The target is a phage integrase SAM-like domain-containing protein from Parabacteroides, possibly a single domain of it: MTQNIFVYMDFQVARKREAGKDSTADLYRVVRNRLYRFWKGASLQWTDITTAMVDDFGGSLRAEGLAVNTVNSYLSSFRALCHTALREGLPGPACDPFAGLHLKREE

The starting design is a minibinder of 78 residues: MSEEEIDRRARRLIKPTLKYLIKKFKDGEEPKSPAEIVEYLLEVLEFAPDSPEVKERAKEIIASRTPEELIKEVLESD

The predicted pose of the binder on its target:
């Protein structure tokens, strides 16, 4: 069964709210909604999450005028969600799509 | 795991998830009908790490009522 990551993100938002982690839930919800507008496709698959995709997403957030710390917070939340998926036995991204994140920030 | 524990976990899986989805699709940019919300709920619950027995019981509970009844029950169970 092909997994839709937007559906998975909604599952995780619900879980964080149930656990009383409202700040994390709000971050995941914002990231989910921003990814949805950015992606423009009916579904997002694990194979779609590449270094280029993450870089482009970060660029779109900066183009909206968001502060660097806010963009970093959203990208860190996206990374955490992907790591959680791997721990729960889901496929997750094939490669580490967030490796370039640290390198770009240092430059 | 007992039938009672399986049922309890299934209901705990349904209620908070559906409450979130109701709010999401009430206030969101793309409203969904009760039937569409329940269809989405079924997709969301497939990601739960719970045992197959718990997830199957959740599907049984969802199927035993109309989407409108399920939503009403969840909204009234505060």
């Amino acid at each position: 069964m092909t997994q839709n990551i937007f559906v998975y993100m909604d599952f995780q938002v619900a879980r964080k709210r149930e656990a009383g982690k409202d700040s994390t839930a709000d971050l995941y919800r914002v990231v989910r909604n921003r990814l949805y507008r950015f992606w423009k496709g009916a579904s997002l698959q694990w194979t779609d999450i590449t270094t280029a995709m993450v870089d482009d997403f970060g660029g779109s957030l900066r183009a909206e005028g968001l502060a660097v710390n806010t963009v970093n917070s959203y990208l860190s939340s996206f990374r955490a969600l992907c790591h959680t998926a791997l721990r729960e036995g889901l496929p997750g991204p094939a490669c580490d799509p967030f490796a370039g994140l640290h390198l770009k920030r240092e430059e | 795991m007992s039938e009672e524990e399986i049922d309890r976990r299934a209901r705990r899986l349904i209620k908070p998830t559906l409450k979130y989805l109701i709010k999401k699709f009430k206030d969101g940019e793309e409203p969904k009908s009760p039937a569409e919300i329940v269809e989405y709920l079924l997709e969301v619950l497939e990601f739960a790490p719970d045992s197959p027995e718990v997830k199957e019981r959740a599907k049984e509970i969802i199927a035993s009522r109309t989407p409108e009844e399920l939503i009403k029950e969840v909204l009234e169970s505060d």

The site is mostly helical. Target V7, Y8, F11 and L90 form a hydrophobic patch, which the binder covers with V44 and F47 from its second helix and A48 and P49 from the following loop. Target D10 is a polar hub, making hydrogen bonds with binder Y20 and Y40 and a salt bridge with binder K24. Along the binder's first helix, T17 rests against target A14, while R12 and P16 meet target E18.

All structures and binding outcomes here are computed, and none has been checked by experiment. Each candidate makes one or more replacements in the baseline, the best binder so far.

What does E43L do, putting leucine in place of an acid on the second helix? Predicted affinity is essentially unchanged, and the baseline stays. Either side chain only grazes target V7, so the added hydrophobicity seems to find little surface to bury.

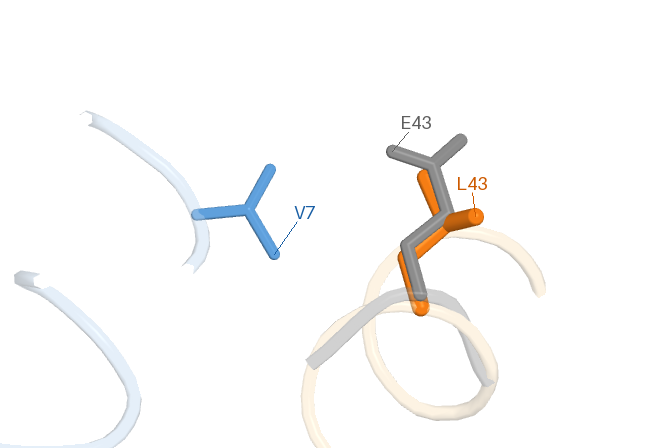
E43L beside target V7, with the old side chain in gray, the new one in orange and the target in blue. The close-ups each come from a single predicted structure, whose polar contacts are dashed; some don't hold up in repeat predictions, and the text doesn't count them.

How does the binder fare with R12K+Y40M, one replacement in each helix? It is predicted to bind far more weakly. In the baseline, R12 forms a salt bridge with target E18, while Y40 lies against target V7 and D10 and hydrogen-bonds to target D10 and R32. The candidate cannot be placed reliably on the target. Lysine keeps the charge, whereas methionine lacks both ring and hydroxyl, so Y40M is the likelier culprit, though the pair cannot settle that.

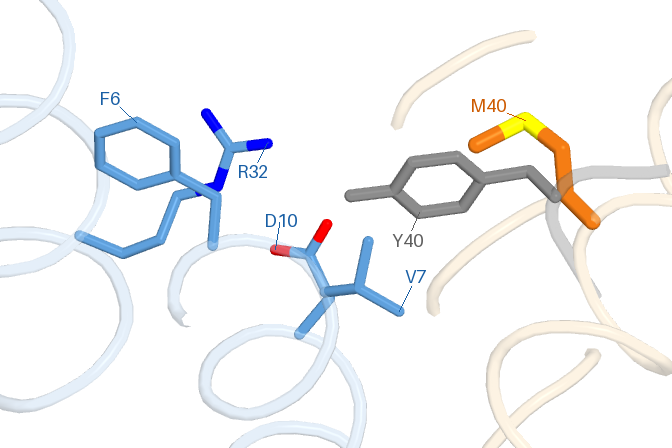
Y40M with target F6, V7, D10 and R32.

And if K24V puts a short, neutral side chain on the first helix? Predicted binding holds about level, so lysine stays. Binder K24 pairs with target D10 but also sits near the positive charge of target R32. Valine gives up both and merely brushes target R29. A lost attraction and a relieved repulsion may roughly cancel.

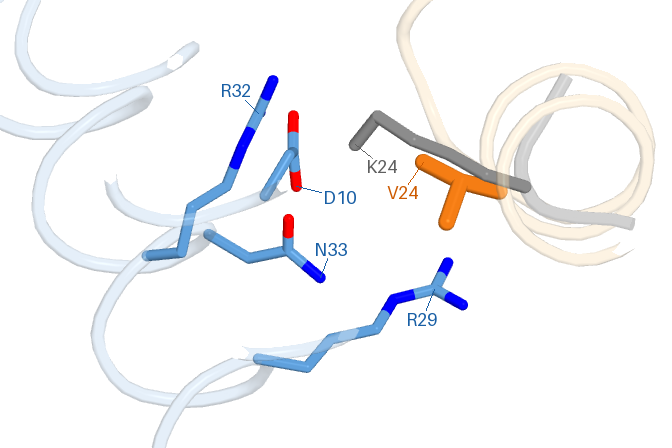
K24V among target D10, R29, R32 and N33.

What follows from Y40K+E43Q, which makes the second helix more positive? Predicted affinity falls steeply, and no dependable bound arrangement emerges. Binder E43 has hardly any contact to lose, so suspicion goes to position 40. Lysine could in principle pair with target D10, but it has no ring to lay against target V7 and might be repelled by target R32.

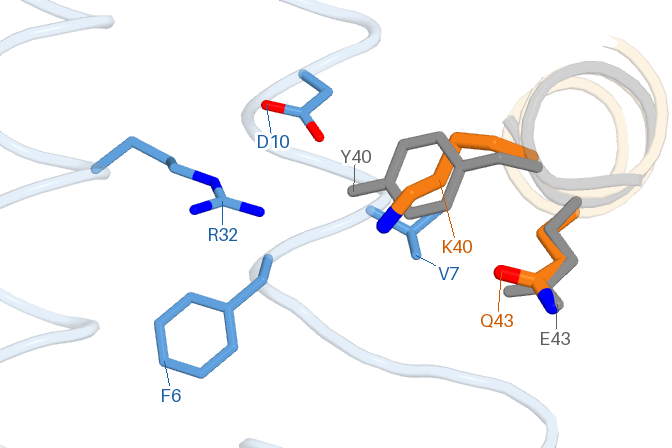
Y40K+E43Q with target F6, V7, D10 and R32.

What about P49K, in the loop after the second helix? This candidate is a better predicted binder and becomes the baseline. Proline rests on target F11, whereas lysine reaches target E88, and elsewhere binder K24 gains a hydrogen bond to target N33. A long, positive side chain plausibly suits this acidic spot at the edge of the hydrophobic patch.

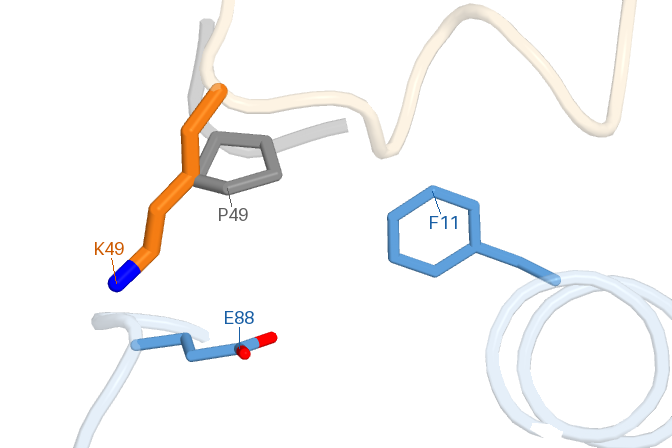
P49K with target F11 and E88.

Where does Y20A+F47R lead, exchanging an aromatic residue in each helix? It is predicted to diminish binding greatly. In the baseline, Y20 covers target D10, V13 and A14, and F47 nestles among target Q3, V7, Y8, F11 and L90. The candidate's own contacts are too uncertain to read. Alanine removes most of one side chain and arginine brings charge to an oily surface, so either could be responsible.

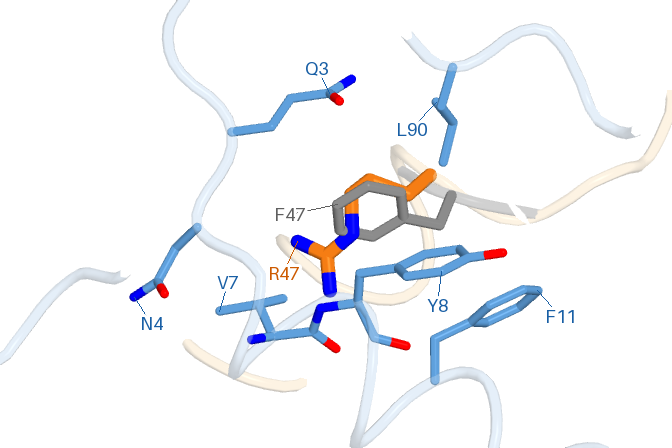
F47R, overlaid on the earlier design's pose, with target Q3, N4, V7, Y8, F11 and L90.

How does the first helix take P16I? The result is a much poorer predicted binder, and proline is retained. Both residues lie against target E18, so the contacts do not explain the drop. Proline may shape the helix in a way the interface depends on, but that is conjecture.

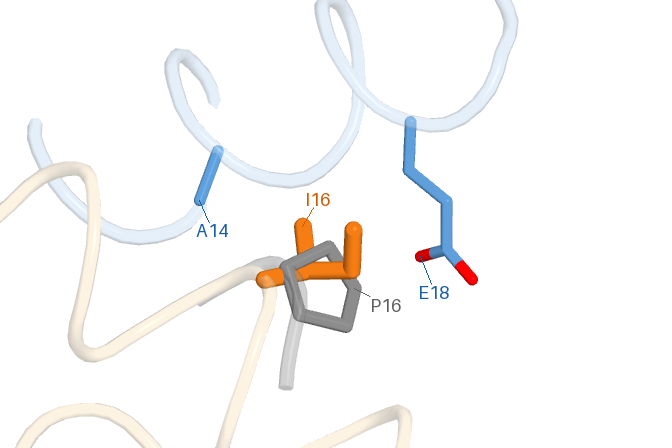
P16I beside target A14 and E18.

What happens with T17Y+K23E, further along that helix? Predicted affinity rises, and both replacements enter the baseline. Threonine reaches only target A14, while tyrosine spreads across target F11, A14 and R15. Binder Y40 also gains a hydrogen bond to the backbone of target F6, and binder E43 settles against target V7. Neither residue at position 23 holds a lasting contact, which makes the ring's wider coverage the natural explanation, although a contribution from the charge reversal cannot be excluded.

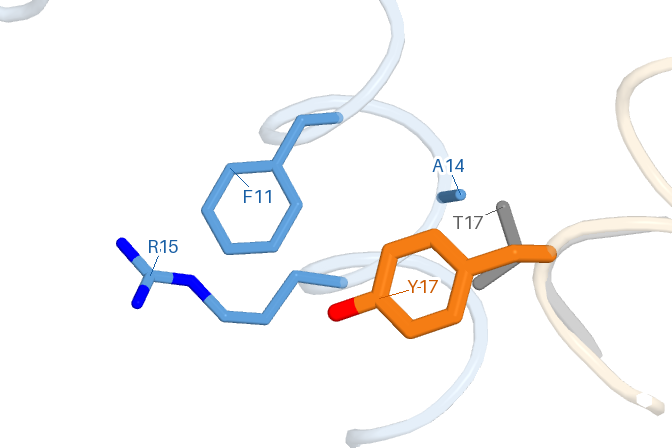
T17Y with target F11, A14 and R15.

What comes of K24Q, neutral like the earlier valine but polar? The candidate is predicted to bind more tightly and takes over as the baseline. Glutamine gives up the salt bridge to target D10, escapes the like charge of target R32, keeps a hydrogen bond to target N33 and adds one to target R29. Binder Y20 and the backbone of binder E23 also engage that R29, and binder L21 meets target D10. Since valine made little difference on an earlier baseline, the benefit probably comes from shedding the charge while still offering hydrogen bonds.

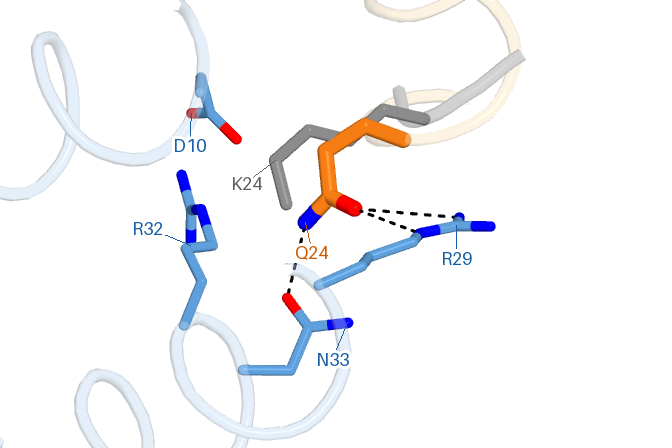
K24Q among target D10, R29, R32 and N33.

How does F47M compare, trading a ring for a flexible hydrophobic chain? It is predicted to bind more weakly. Binder F47 now touches target M1, T2, V7, Y8, F11 and L90, and of these methionine keeps only V7, Y8 and F11. Hydrophobic character alone seems insufficient where a broad ring can reach the edges of the patch.

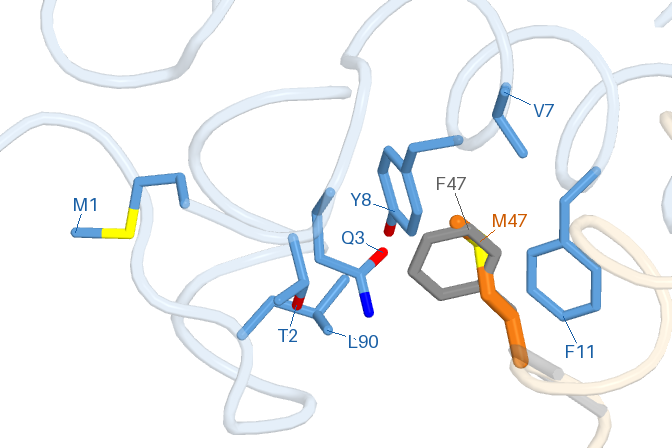
F47M with target M1, T2, V7, Y8, F11 and L90.

What is the effect of F25Q+E46L, making one position more polar and another less so? Predicted affinity falls a long way. Binder F25 skims target D10 and R32, and binder E46 leans on target M1, but neither new residue keeps a stable contact. Binder Y17, Y20 and L21 lose their packing against target R15, A14 and D10 respectively, and new salt bridges to target R29 and R32 apparently fail to compensate. Perhaps F25 helps seat the first helix, though the two replacements are not tested apart.

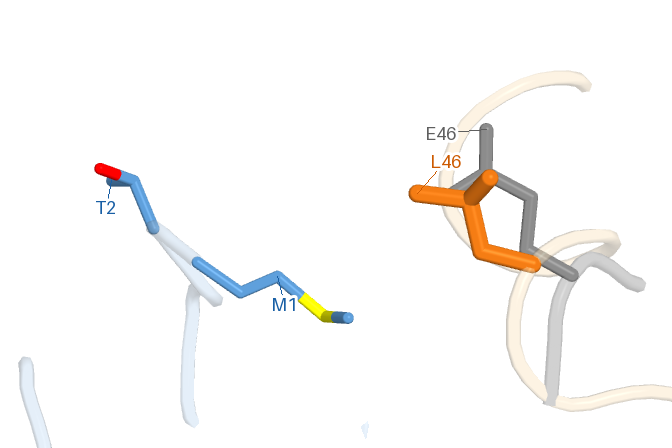
E46L beside target M1 and T2.

Where does the design stand after Y20F+E30M, which removes a hydroxyl from the first helix and a charge from the next loop? It is a far poorer predicted binder. Phenylalanine still covers target D10, V13 and A14, but loses the hydrogen bond to that aspartate and the contact with target R29. Binder E30 has a salt bridge with target R32 and lies against target Y36; methionine touches both without pairing charges. Much of the packing survives, which points to the lost polar bonds without telling us which matters more.

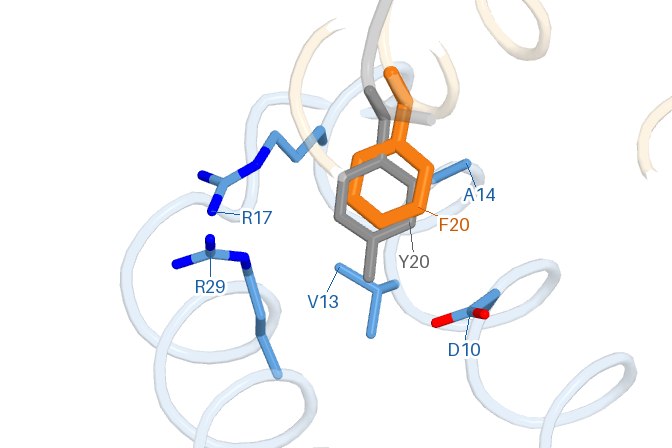
Y20F with target D10, V13, A14, R17 and R29.

What does the hydrophobic patch make of F47V? This replacement is predicted to diminish binding, so phenylalanine remains. Of the ring's partners, the small, branched valine retains only target F11, which binder A48 now also contacts. Together with the methionine result, this suggests that position 47 needs size and reach.

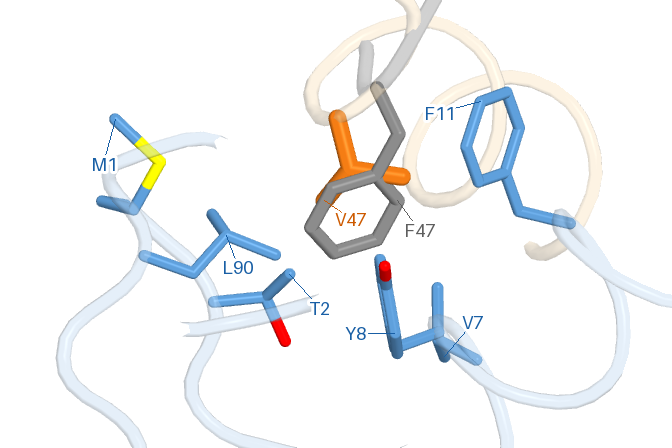
F47V with target M1, T2, V7, Y8, F11 and L90.

What does Y40M do on its own? Predicted affinity falls. Tyrosine hydrogen-bonds to the backbone of target F6 and V7 as well as to target D10 and R32, whereas methionine makes only glancing contact with that D10. Binder F25 gains packing against target D10 and R32, seemingly too little to make up the difference. The loss is milder than with R12K+Y40M, but the baseline has changed, so the gap cannot simply be assigned to R12K.

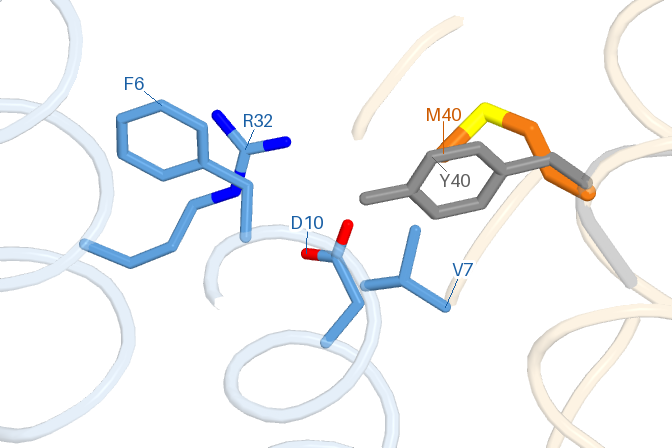
Y40M with target F6, V7, D10 and R32.

How does Y20E play out, with both acidic and basic target residues nearby? The candidate is predicted to bind much more weakly. Glutamate forms salt bridges with target R17 and R29 and still touches target V13, but it loses the ring's hold on target D10 and A14. Binder Q24 also trades its hydrogen bond to target R29 for one to target D10. Salt bridges appear a poor substitute for a well-seated tyrosine, and a negative charge near the target's aspartate may add to the cost.

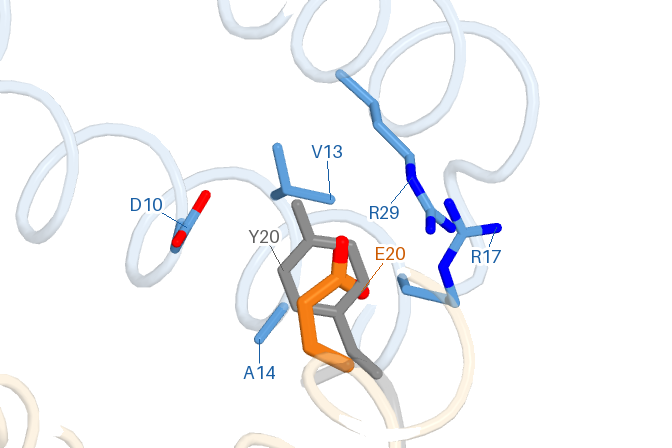
Y20E with target D10, V13, A14, R17 and R29.

What if Y17W+Q24F adds aromatic bulk to the first helix? Predicted affinity falls sharply, and the candidate has no trustworthy placement on the target. Phenylalanine cannot make glutamine's hydrogen bonds to target R29 and N33, and tryptophan may fit badly where tyrosine lies across target F11, A14 and R15. Either or both could account for the result.

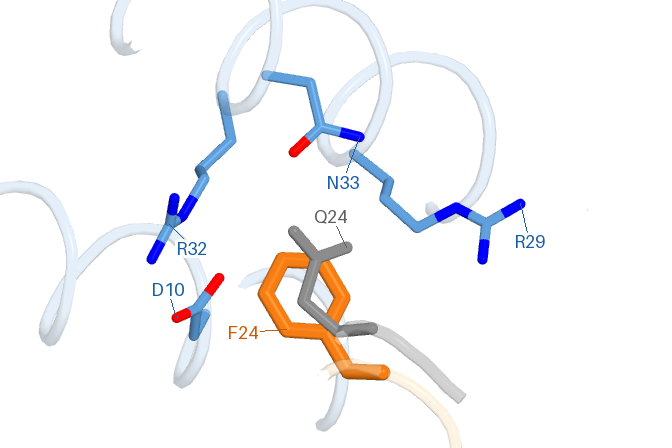
Q24F among target D10, R29, R32 and N33.

And Y20W+A48E, a larger ring on the first helix with an acid in the loop after the second? The pair is predicted to diminish binding severely, leaving the baseline as it is. Tryptophan keeps a hydrogen bond to target D10, but lies against target R29 and R32 and leaves target V13 and A14. Binder P16, Y17 and L21 each lose some packing. Glutamate, meanwhile, presses a charge against target F11, which alanine only brushes. A displaced ring and a mismatched charge are both plausible causes.

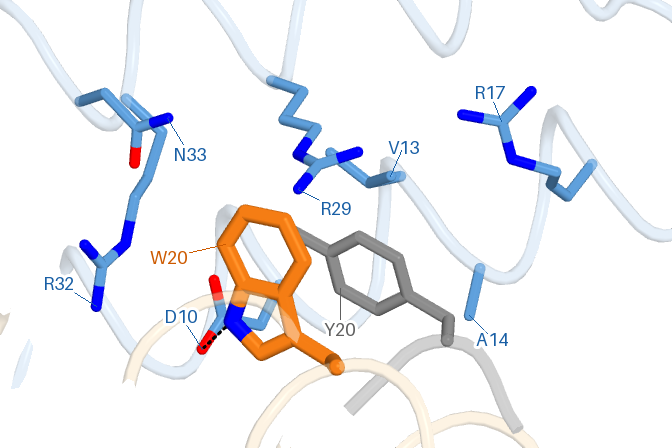
Y20W with target D10, V13, A14, R29 and R32.

The best design overall carries T17Y+K23E+K24Q+P49K and is a far better predicted binder than the start, with a confidently modelled interface: MSEEEIDRRARRLIKPYLKYLIEQFKDGEEPKSPAEIVEYLLEVLEFAKDSPEVKERAKEIIASRTPEELIKEVLESD

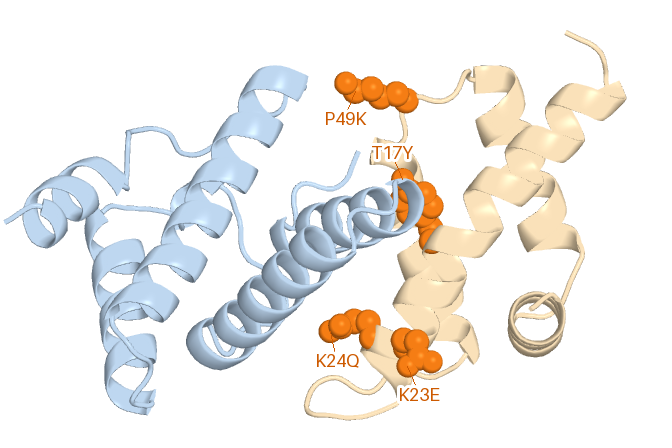
The whole final complex, with the target in pale blue, the binder in pale orange and the side chains that differ from the start as orange spheres.

So what does this target want from a binder? The predictions favor tyrosines at binder positions 20 and 40, each combining ring packing with a hydrogen bond to target D10. They favor phenylalanine at 47, beside binder V44, to span the hydrophobic patch, and tyrosine at 17 to cover target F11, A14 and R15, though that tyrosine arrives together with glutamate at 23. Around this core they prefer a neutral hydrogen-bonding glutamine at 24 for target R29 and N33, and lysine at 49, which forms a salt bridge with target E88 in the final model. Binder E29 and E30 complete the rim by pairing with target R37 and R32 respectively.

The predictions argue against smaller side chains at 47, methionine at 40, an acid at 20 and isoleucine for the proline at 16. Other rings at 20 also fare badly, though only in paired replacements. New salt bridges do not rescue candidates that give up packing along the first helix, so the favored approach is to preserve the aromatic core and match the polar residues around it to their partners on the target.